# Reviewing a nanobody interface with a bacterial tachylectin 2 domain protein

The target was a bacterial tachylectin 2 domain-containing protein, possibly just one domain of it, and the binder was a 123-residue nanobody.

Target sequence: MSWDVHFINGYSRRVQVAIAFKENGCSQYGRPWGTRGWWVINPGGEVYVLDTNNRYFYYYAEATDGSRLWASPEGPFVPVLQAAFDSCIDIGSTAARNVGMRQRDLEVNNRWRLV

Starting nanobody: QVQLVESGGGLAKPGGSLRLSCVATGTLSNIYYMGWYRQAPGKDRELVAEIYRSGYTDYADSVKGRFTISRDDAKNAVYLQMSDLKSEDTAVYYCNIVELLSRYVLGDPDDYWGQGTRVTVSS

This is the structural model for those sequences.
């Protein structure tokens, strides 16, 4: 089974989204998890972010004006860059900051609304 | 080994209240997340409310101000207080408990689901 994963911006401000996802090619650097960002979504917009056959993925989102954060206070903590990126969890970067990502179960739904 | 048992569902009238409970049997450690989902006939399962270990909560727009999630880690339990019930709240409600190995290790979680408890809101 595979899922096409979407985010819908149900918030009143522009949002940007980063994800962590299962990626077997990343195992050459350590854990088989990729990182990717950013998708910018205007209010009411919808974006496709991922095609995966893994049941679970992780995301982090923030309003670009700083008004709201969609994060996990419990982690797992994932490096993200200010600029757009497409990387692996275990590729190091001194420019990265760590954010707590929310786990989502794609057997529940493949479209996730930010509110 | 770990089993989640929901209770508290049933028939309610519009404007009424119900309290759902979900209790885990077995050993749980590193509980990251507890949540309530619902599925109405012919619809996808949707997240209703979630609570993290820190006590941080989030809710679907359709239930904000009407539903309250809470947890009791000593009992391995999660609750959903449902008030001002509407016919649109009719669904099977499922509890979900997620364990992660570590806050610093990205991976697939240990994920537990209940079998569901039915809530029917009708006059």
């Amino acid at each position: 089974m595979s899922w096409d994963v979407h985010f819908i911006n149900g918030y009143s401000r522009r949002v940007q989204v980063a994800i962590a996802f299962k990626e077997n090619g990343c195992s050459q650097y350590g854990r088989p998890w990729g990182t990717r960002g950013w998708w910018v979504i205007n209010p009411g917009g919808e974006v496709y972010v991922l095609d995966t056959n893994n049941r679970y993925f992780y995301y982090y989102a923030e309003a670009t004006d700083g008004s709201r954060l969609w994060a996990s206070p419990e982690g797992p903590f994932v490096p993200v860059l200010q600029a757009a990126f497409d990387s692996c969890i275990d590729i190091g970067s001194t420019a990265a900051r760590n954010v707590g990502m929310r786990q989502r179960d794609l057997e529940v739904n493949n479209r996730w609304r930010l509110v | 080994q770990v089993q989640l048992v929901e209770s508290g569902g049933g028939l309610a009238k519009p404007g009424g209240s119900l309290r759902l409970s979900c209790v885990a049997t077995g050993t749980l450690s590193n509980i990251y997340y507890m949540g309530w989902y619902r599925q109405a006939p012919g619809k996808d399962r949707e997240l209703v409310a979630e609570i993290y270990r820190s006590g941080y909560t989030d809710y679907a727009d359709s239930v904000k101000g009407r539903f309250t999630i809470s947890r009791d880690d000593a009992k391995n339990a999660v609750y959903l207080q449902m008030s001002d019930l509407k016919s649109e709240d009719t669904a099977v409600y499922y509890c979900n408990i997620v364990e992660l190995l570590s806050r610093y290790v990205l991976g697939d979680p240990d994920d537990y689901w209940g079998q569901g408890t039915r809530v029917t809101v009708s006059s």

Numbering is sequential along each chain and follows no antibody scheme. On the target, the site took in a loop from Ala71 to Pro76, an aromatic patch around Trp33, Tyr56 and Tyr58, and a polar strand from Arg102 to Asp105. Nothing was measured in a lab: all structures and outcomes were computed. Each round made substitutions in the best design so far, the parent, and was compared with it.

## Round 1: R53K and L106M

The R53K/L106M variant was expected to bind about as well as the parent. In CDR2, Lys53 lay against target Glu74 as arginine had. In CDR3, Met106 kept leucine's contacts with target Trp33, Tyr58, Pro76 and Ile89 but lost Ala20 and Val78. Preserving charge and hydrophobicity apparently sufficed, and the parent stayed.

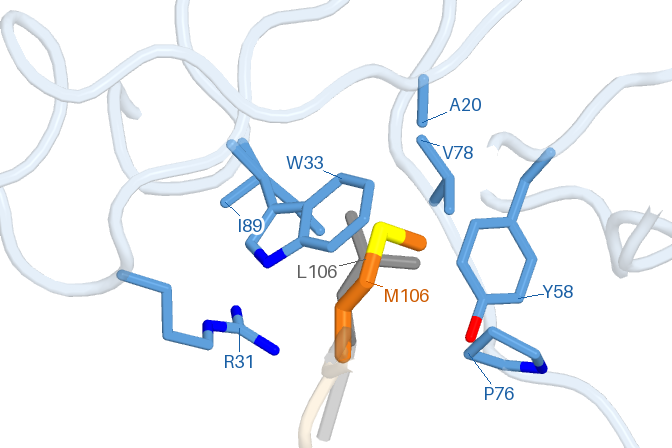
L106M near target Trp33, Tyr58, Pro76 and Ile89, with the old side chain gray, the new one orange and target residues blue. Only one of the repeated predictions is pictured each time, with dashes for its possible hydrogen bonds; only those that persist from model to model count as bonds in the text.

## Round 2: Y32Q, G107T and D111N

According to the prediction, Y32Q, G107T and D111N together improved the binder's hold. Gln32 in CDR1 kept tyrosine's hydrogen bonds but leaned on target Arg102 instead of Glu74. In CDR3, Thr107 retained a backbone hydrogen bond to target Tyr58. Asn111 gave up a salt bridge to target Arg55 and a hydrogen bond to target Tyr56, but now hydrogen-bonded to target Asp105, whose charge the aspartate had shared. Relieving that repulsion may have helped, though it was not tested alone. This became the parent.

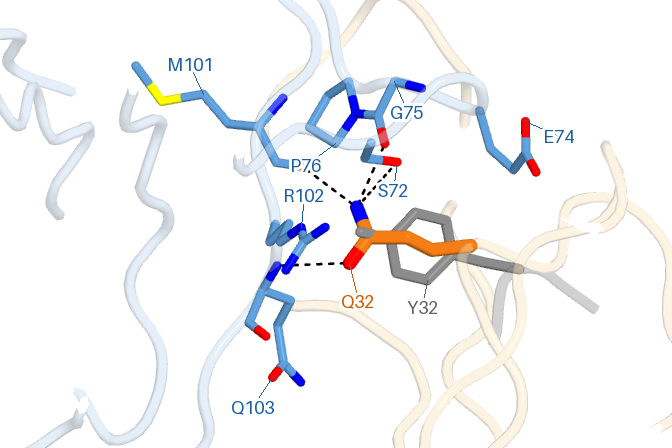
Y32Q beside target Ser72, Glu74, Arg102 and Gln103.

## Round 3: E50Y and Y59S

The E50Y/Y59S variant's predicted affinity sank far below the parent's, and it could not be placed reliably on the target. In CDR2, Glu50 had formed salt bridges with target Arg102 and Arg104, whereas Tyr59 had only grazed target Val115. The lost charge seemed the likelier cause, but both substitutions were discarded together.

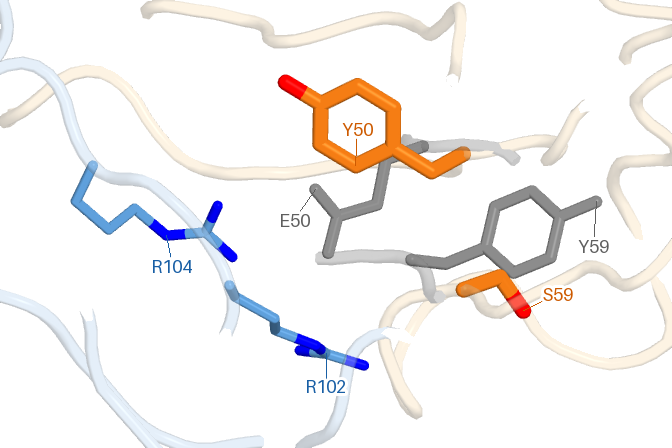
E50Y and Y59S, shown with target Arg102 and Arg104.

## Round 4: Q32Y

The Q32Y variant was expected to bind about as tightly as the parent, which was retained. Binder Tyr32 still hydrogen-bonded to target Ser72 and the backbone of Gly75 and Met101, while trading contact with Arg102 for Glu74. Since either side chain served, round 2's gain probably came from position 107, position 111 or both.

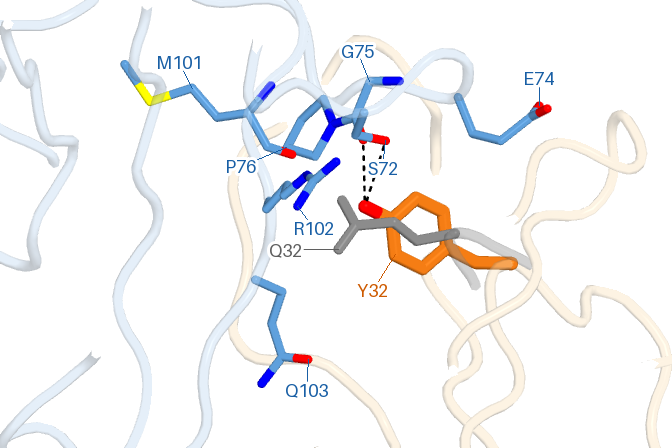
Q32Y with target Ser72, Glu74, Gly75 and Met101.

## Round 5: Q32Y and D58V

In the prediction, Q32Y with D58V weakened the binder's hold. Valine in CDR2 rested on target Arg102 but could not replace Asp58's salt bridges to Arg68 and Arg102, and binder Tyr32 made none of glutamine's hydrogen bonds. Q32Y alone had been neutral, which pointed to the missing acid in this basic region. The pair was dropped.

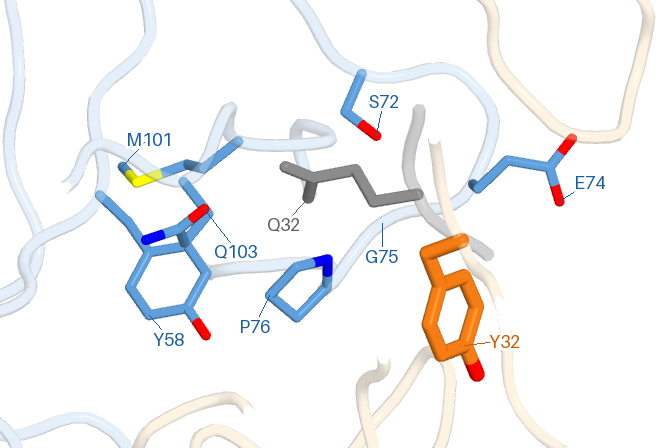
Q32Y near target Ser72, Glu74 and Gly75.

## Round 6: V98L, V105P and P109K

With V98L, V105P and P109K, computed affinity fell far below the parent's, and no trustworthy complex emerged. In CDR3, Val98 had touched target Gln103, Pro109 had rested on target Tyr56 and Gln103, and Val105 had made little contact. Moving a proline may have reshaped the loop, but no single cause could be assigned. None was kept.

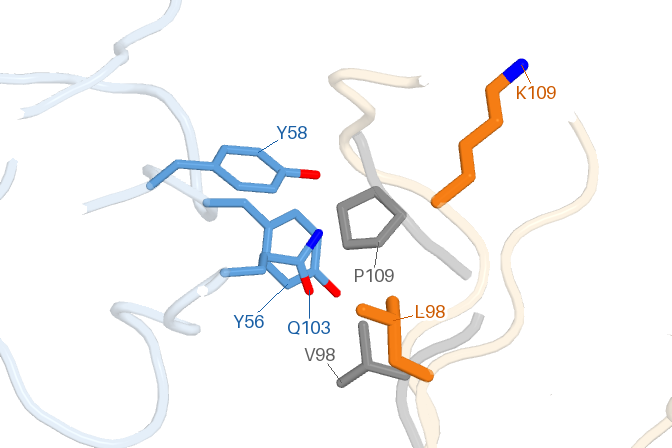
P109K and V98L with target Tyr56, Tyr58 and Gln103.

## Round 7: Y33T

The Y33T variant was expected to bind more tightly and became the parent. Tyr33 in CDR1 had only brushed target Gln103 and Arg104, and threonine made no stable contact. Binder Glu50 even lost its salt bridge to target Arg102. The contacts did not explain the gain, though removing an underused ring may have eased crowding.

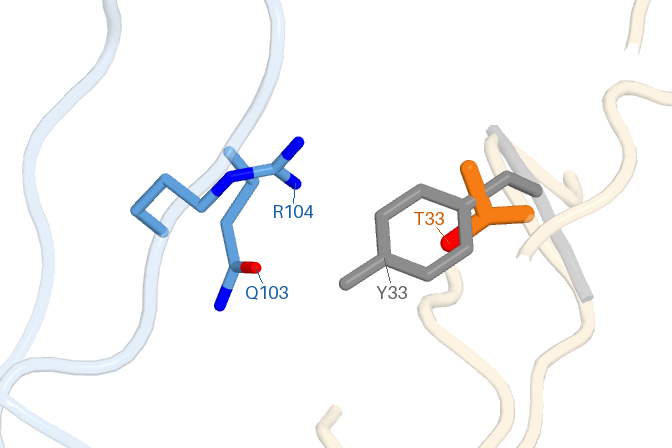
Y33T beside target Gln103 and Arg104.

## Round 8: Y52N

According to the prediction, Y52N loosened the binder's grip. Tyr52 in CDR2 had spanned target Ser72, Pro73, Glu74 and Arg102, also hydrogen-bonding to the arginine. Asparagine reached only Glu74. The ring's broad surface probably suited this loop better than a small amide, and tyrosine stayed.

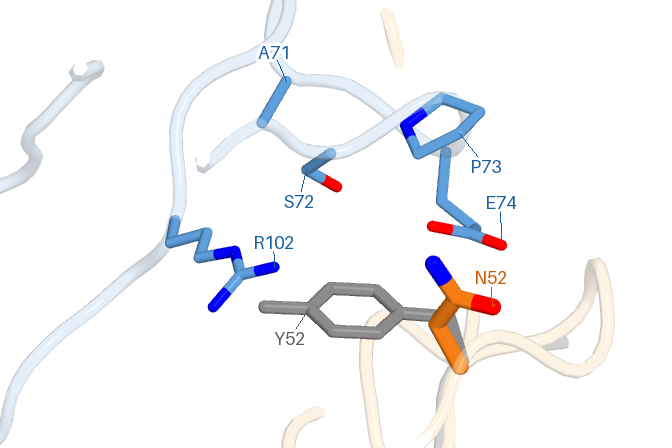
Y52N with target Ser72, Pro73, Glu74 and Arg102.

## Round 9: S54Y, L100V and D108G

The predicted affinity of the S54Y/L100V/D108G variant dropped far below the parent's. In CDR2, Tyr54 lacked serine's backbone hydrogen bond to target Glu74. In CDR3, the shorter Val100 no longer reached target Tyr58, and Gly108 lost aspartate's hydrogen bond to target Asn54 and its contact with target Tyr56. New salt bridges elsewhere apparently could not offset these losses, and the set was rejected.

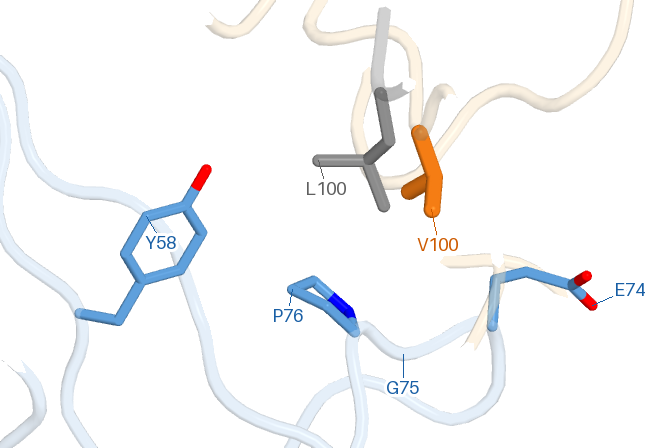
L100V near target Tyr58, Gly75 and Pro76.

## Round 10: T107S

The T107S variant was expected to match the parent, so threonine remained. Both residues hydrogen-bonded to target Tyr58 through the binder's backbone, which probably explained why losing a methyl group mattered so little.

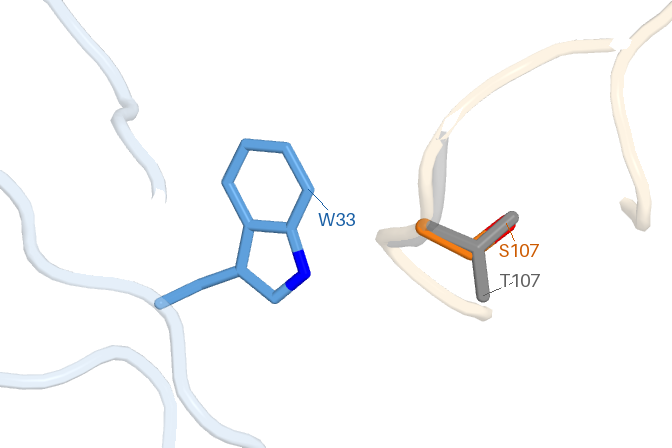
T107S beside target Trp33.

## Round 11: Y104L and T107V

The prediction had Y104L with T107V holding the target less well, and neither was carried forward. In CDR3, Leu104 kept a backbone hydrogen bond to target Arg31 but lost the aromatic contact with Phe77. Binder Val107 kept its bond to target Tyr58, while binder Leu100 slipped off that residue. The lost packing may have mattered, but the substitutions could not be separated.

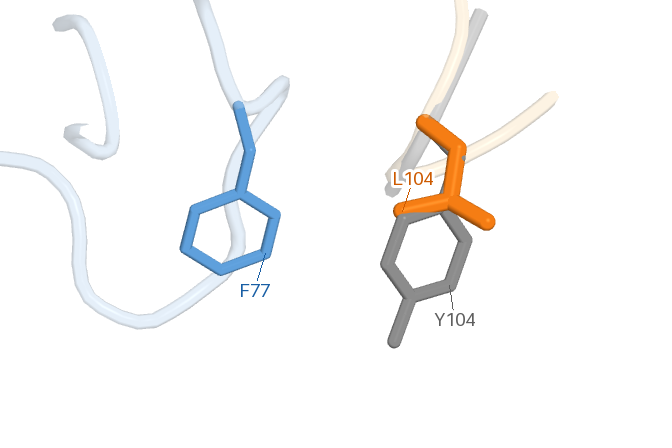
Y104L beside target Phe77.

## Round 12: R53Y and V98A

The R53Y/V98A variant's computed affinity fell below the parent's, so it was set aside. Binder Tyr53 kept arginine's contacts with target Glu74 but offered that acid no positive charge. Binder Ala98 scarcely reached target Gln103, and binder Asn111 lost its hydrogen bond to target Asp105. Either substitution could have been responsible.

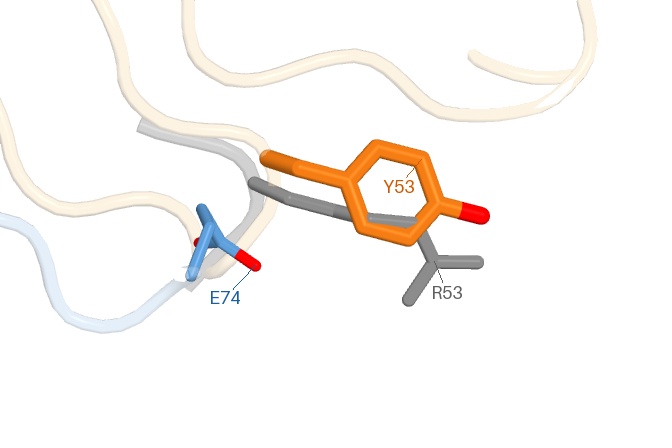
R53Y beside target Glu74.

## Round 13: P109I

The P109I variant was expected to bind about as well as the parent. Binder Pro109 had lain against target Tyr56 and Gln103, whereas isoleucine only skimmed Tyr56. New contacts, including a backbone hydrogen bond from binder Thr107 to target Gln103, may have compensated. Proline was retained but appeared replaceable.

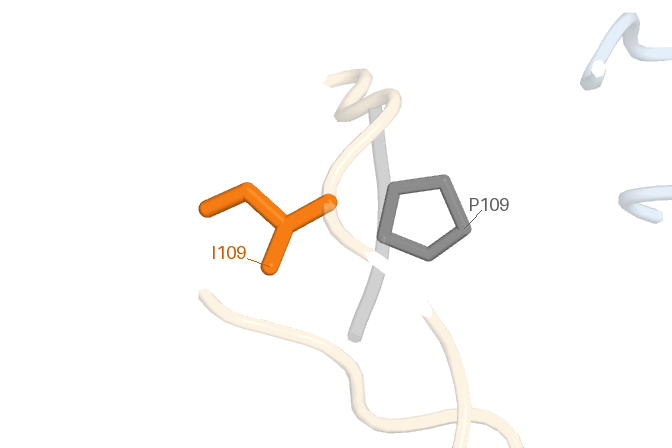
P109I, with the old binder laid onto the new pose and no target residue close enough to draw.

## Round 14: Q32Y and T107E

According to the prediction, Q32Y with T107E left the binder's hold about the same, and the parent stood. Binder Tyr32 kept glutamine's hydrogen bonds and lay against target Glu74 and Gln103. Binder Glu107 preserved the backbone bond to target Tyr58, again suggesting that this contact depended little on the side chain.

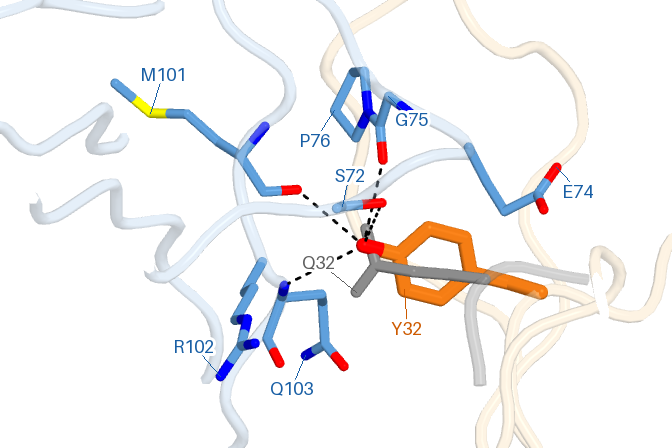
Q32Y with target Ser72, Glu74, Gly75, Met101 and Gln103.

## Round 15: Q32D, D58L and D108A

With Q32D, D58L and D108A, predicted affinity sank far below the parent's, and the binding arrangement became uncertain. Binder Asp32 could not donate side-chain hydrogen bonds as glutamine could. Leu58 removed the binder's charge partner for target Arg68 and Arg102, and Ala108 removed the side chain that bonded to target Asn54. Any of these might have contributed, and all were discarded.

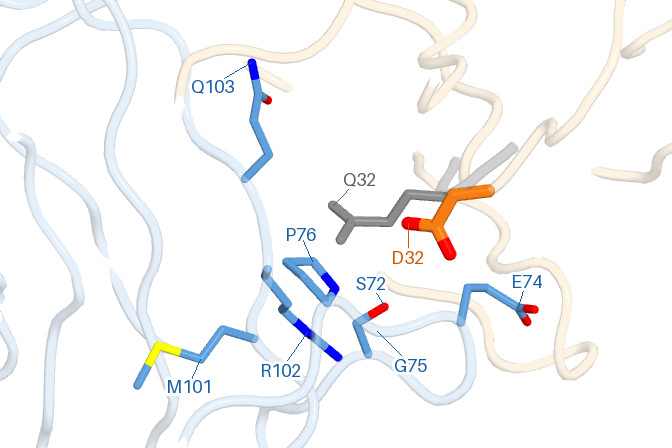
Q32D laid onto the earlier design's pose, near target Ser72, Glu74, Gly75 and Gln103.

## Round 16: Y56D and V105Q

The Y56D/V105Q variant was expected to bind less tightly and was not kept. The binder's Tyr56, in CDR2, had hydrogen-bonded to the backbone of target Leu69, while the shorter aspartate made no lasting contact. Binder position 105 stayed marginal, near target Arg31. Lost reach at position 56 was a plausible but unisolated cause.

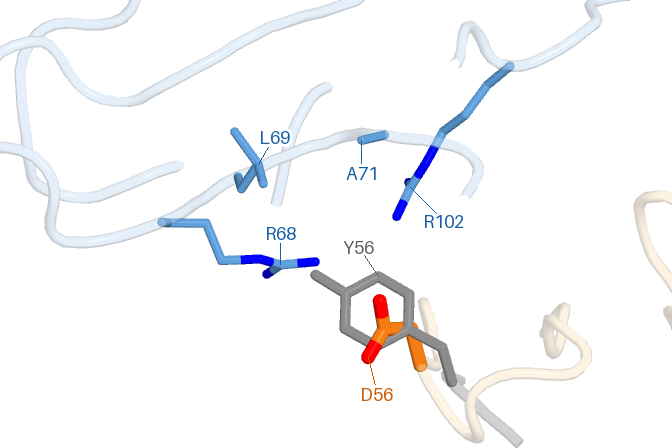
Y56D near target Arg68, Leu69 and Arg102.

## Round 17: I31T, S102N and Y104L

In the prediction, I31T, S102N and Y104L together neither helped nor hurt, leaving the parent in place. Binder Ile31 and Ser102 had only grazed target Glu74 and Pro76, respectively, and their replacements made no stable contact. Binder Leu104 lost target Phe77 and nearly lost Arg31. That cast doubt on blaming Y104L alone for round 11.

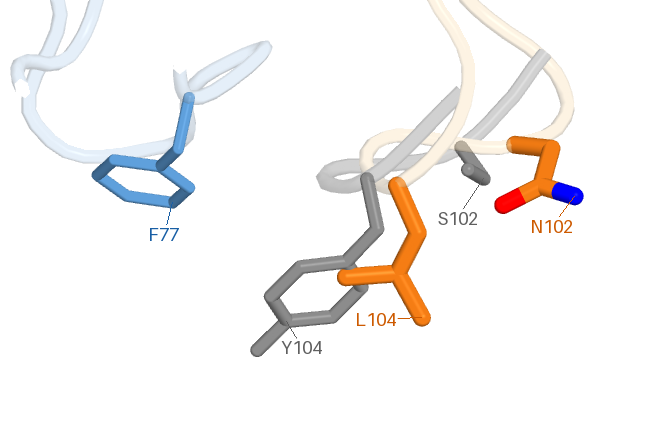
Y104L and S102N, shown with target Phe77.

## Round 18: R103G and T107V

The R103G/T107V variant's predicted affinity rose above the parent's, making it the new parent. Arg103 in CDR3 had formed a salt bridge with target Glu74, bonded to the Pro73 backbone and lain against Phe77. Glycine lost those side-chain contacts but kept the backbone pairing with Phe77 and added one with Glu74, whose salt bridge now came from binder Arg53. Binder Val107 still bonded to target Tyr58. Glycine may have let the backbones fit more closely, though valine's share was unknown.

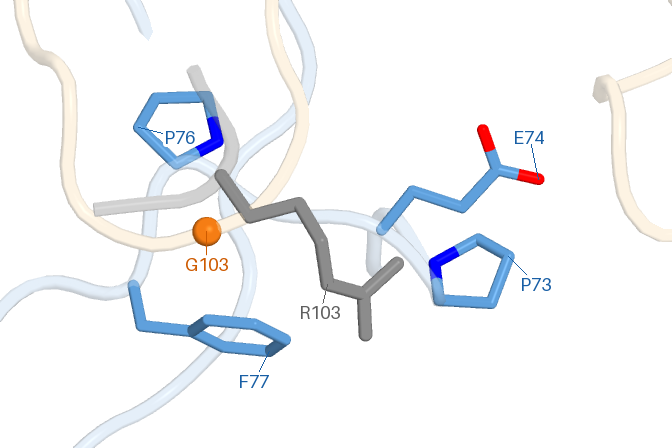
R103G with target Pro73, Glu74, Pro76 and Phe77.

## Round 19: Q32Y and G103R

The Q32Y/G103R variant was expected to bind less tightly, and the parent was kept. Binder Tyr32 added hydrogen bonds to target Ser72 and Met101. Binder Arg103, however, lost the backbone pairing with target Glu74 without regaining its salt bridge, and binder Thr33 lost a hydrogen bond to target Gln103. Q32Y had been neutral on an earlier parent, so the returning arginine was the likelier cause.

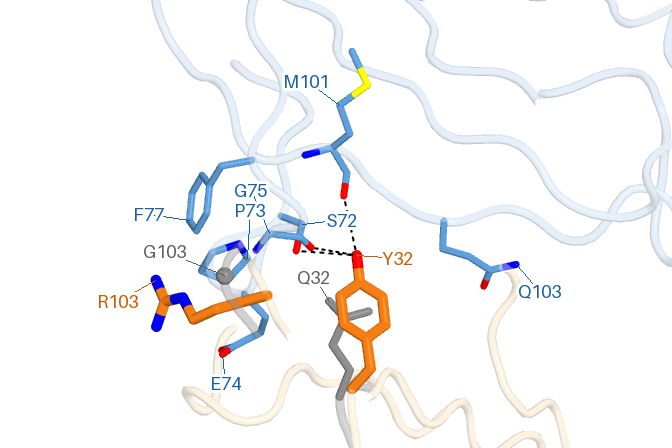
Q32Y and G103R with target Ser72, Glu74, Phe77, Met101 and Gln103.

## The resulting design

The best design came from round 18 and carried Y32Q, Y33T, R103G, G107V and D111N. It was predicted to bind far better than the starting nanobody, with a confidently modelled interface.

Final sequence: QVQLVESGGGLAKPGGSLRLSCVATGTLSNIQTMGWYRQAPGKDRELVAEIYRSGYTDYADSVKGRFTISRDDAKNAVYLQMSDLKSEDTAVYYCNIVELLSGYVLVDPDNYWGQGTRVTVSS

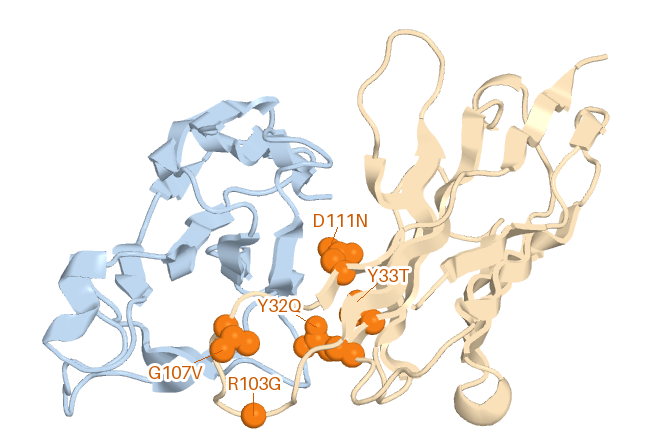
The whole final complex, with the target pale blue, the binder pale orange and side chains that differ from the start as orange spheres.

## What this target wants from a binder

The predictions favored CDR2 acids, Glu50 and Asp58, facing target Arg68, Arg102 and Arg104. Along the target's Ser72 to Phe77 stretch, they favored a broad aromatic at binder position 52, a positive charge at 53 and glycine at 103 for backbone pairing. In CDR1, threonine outperformed tyrosine at 33, while glutamine or tyrosine served at 32.

On the target's aromatic patch, the favored designs placed binder Leu100 against Tyr58 and binder Leu106 against Trp33, Tyr58, Pro76 and Ile89, with methionine tolerated at 106. Binder Asp108 bonded to target Asn54, and neutral Asn111 to target Asp105. Binder position 107 bonded through its backbone and accepted varied side chains.

The predictions argued against shrinking binder Tyr52 and, less directly, against removing Asp58 or restoring Arg103. Variants that replaced binder Glu50, Tyr56 or Asp108, or trimmed Val98 or Leu100, also fared worse, but always alongside other substitutions, so those cautions were less certain.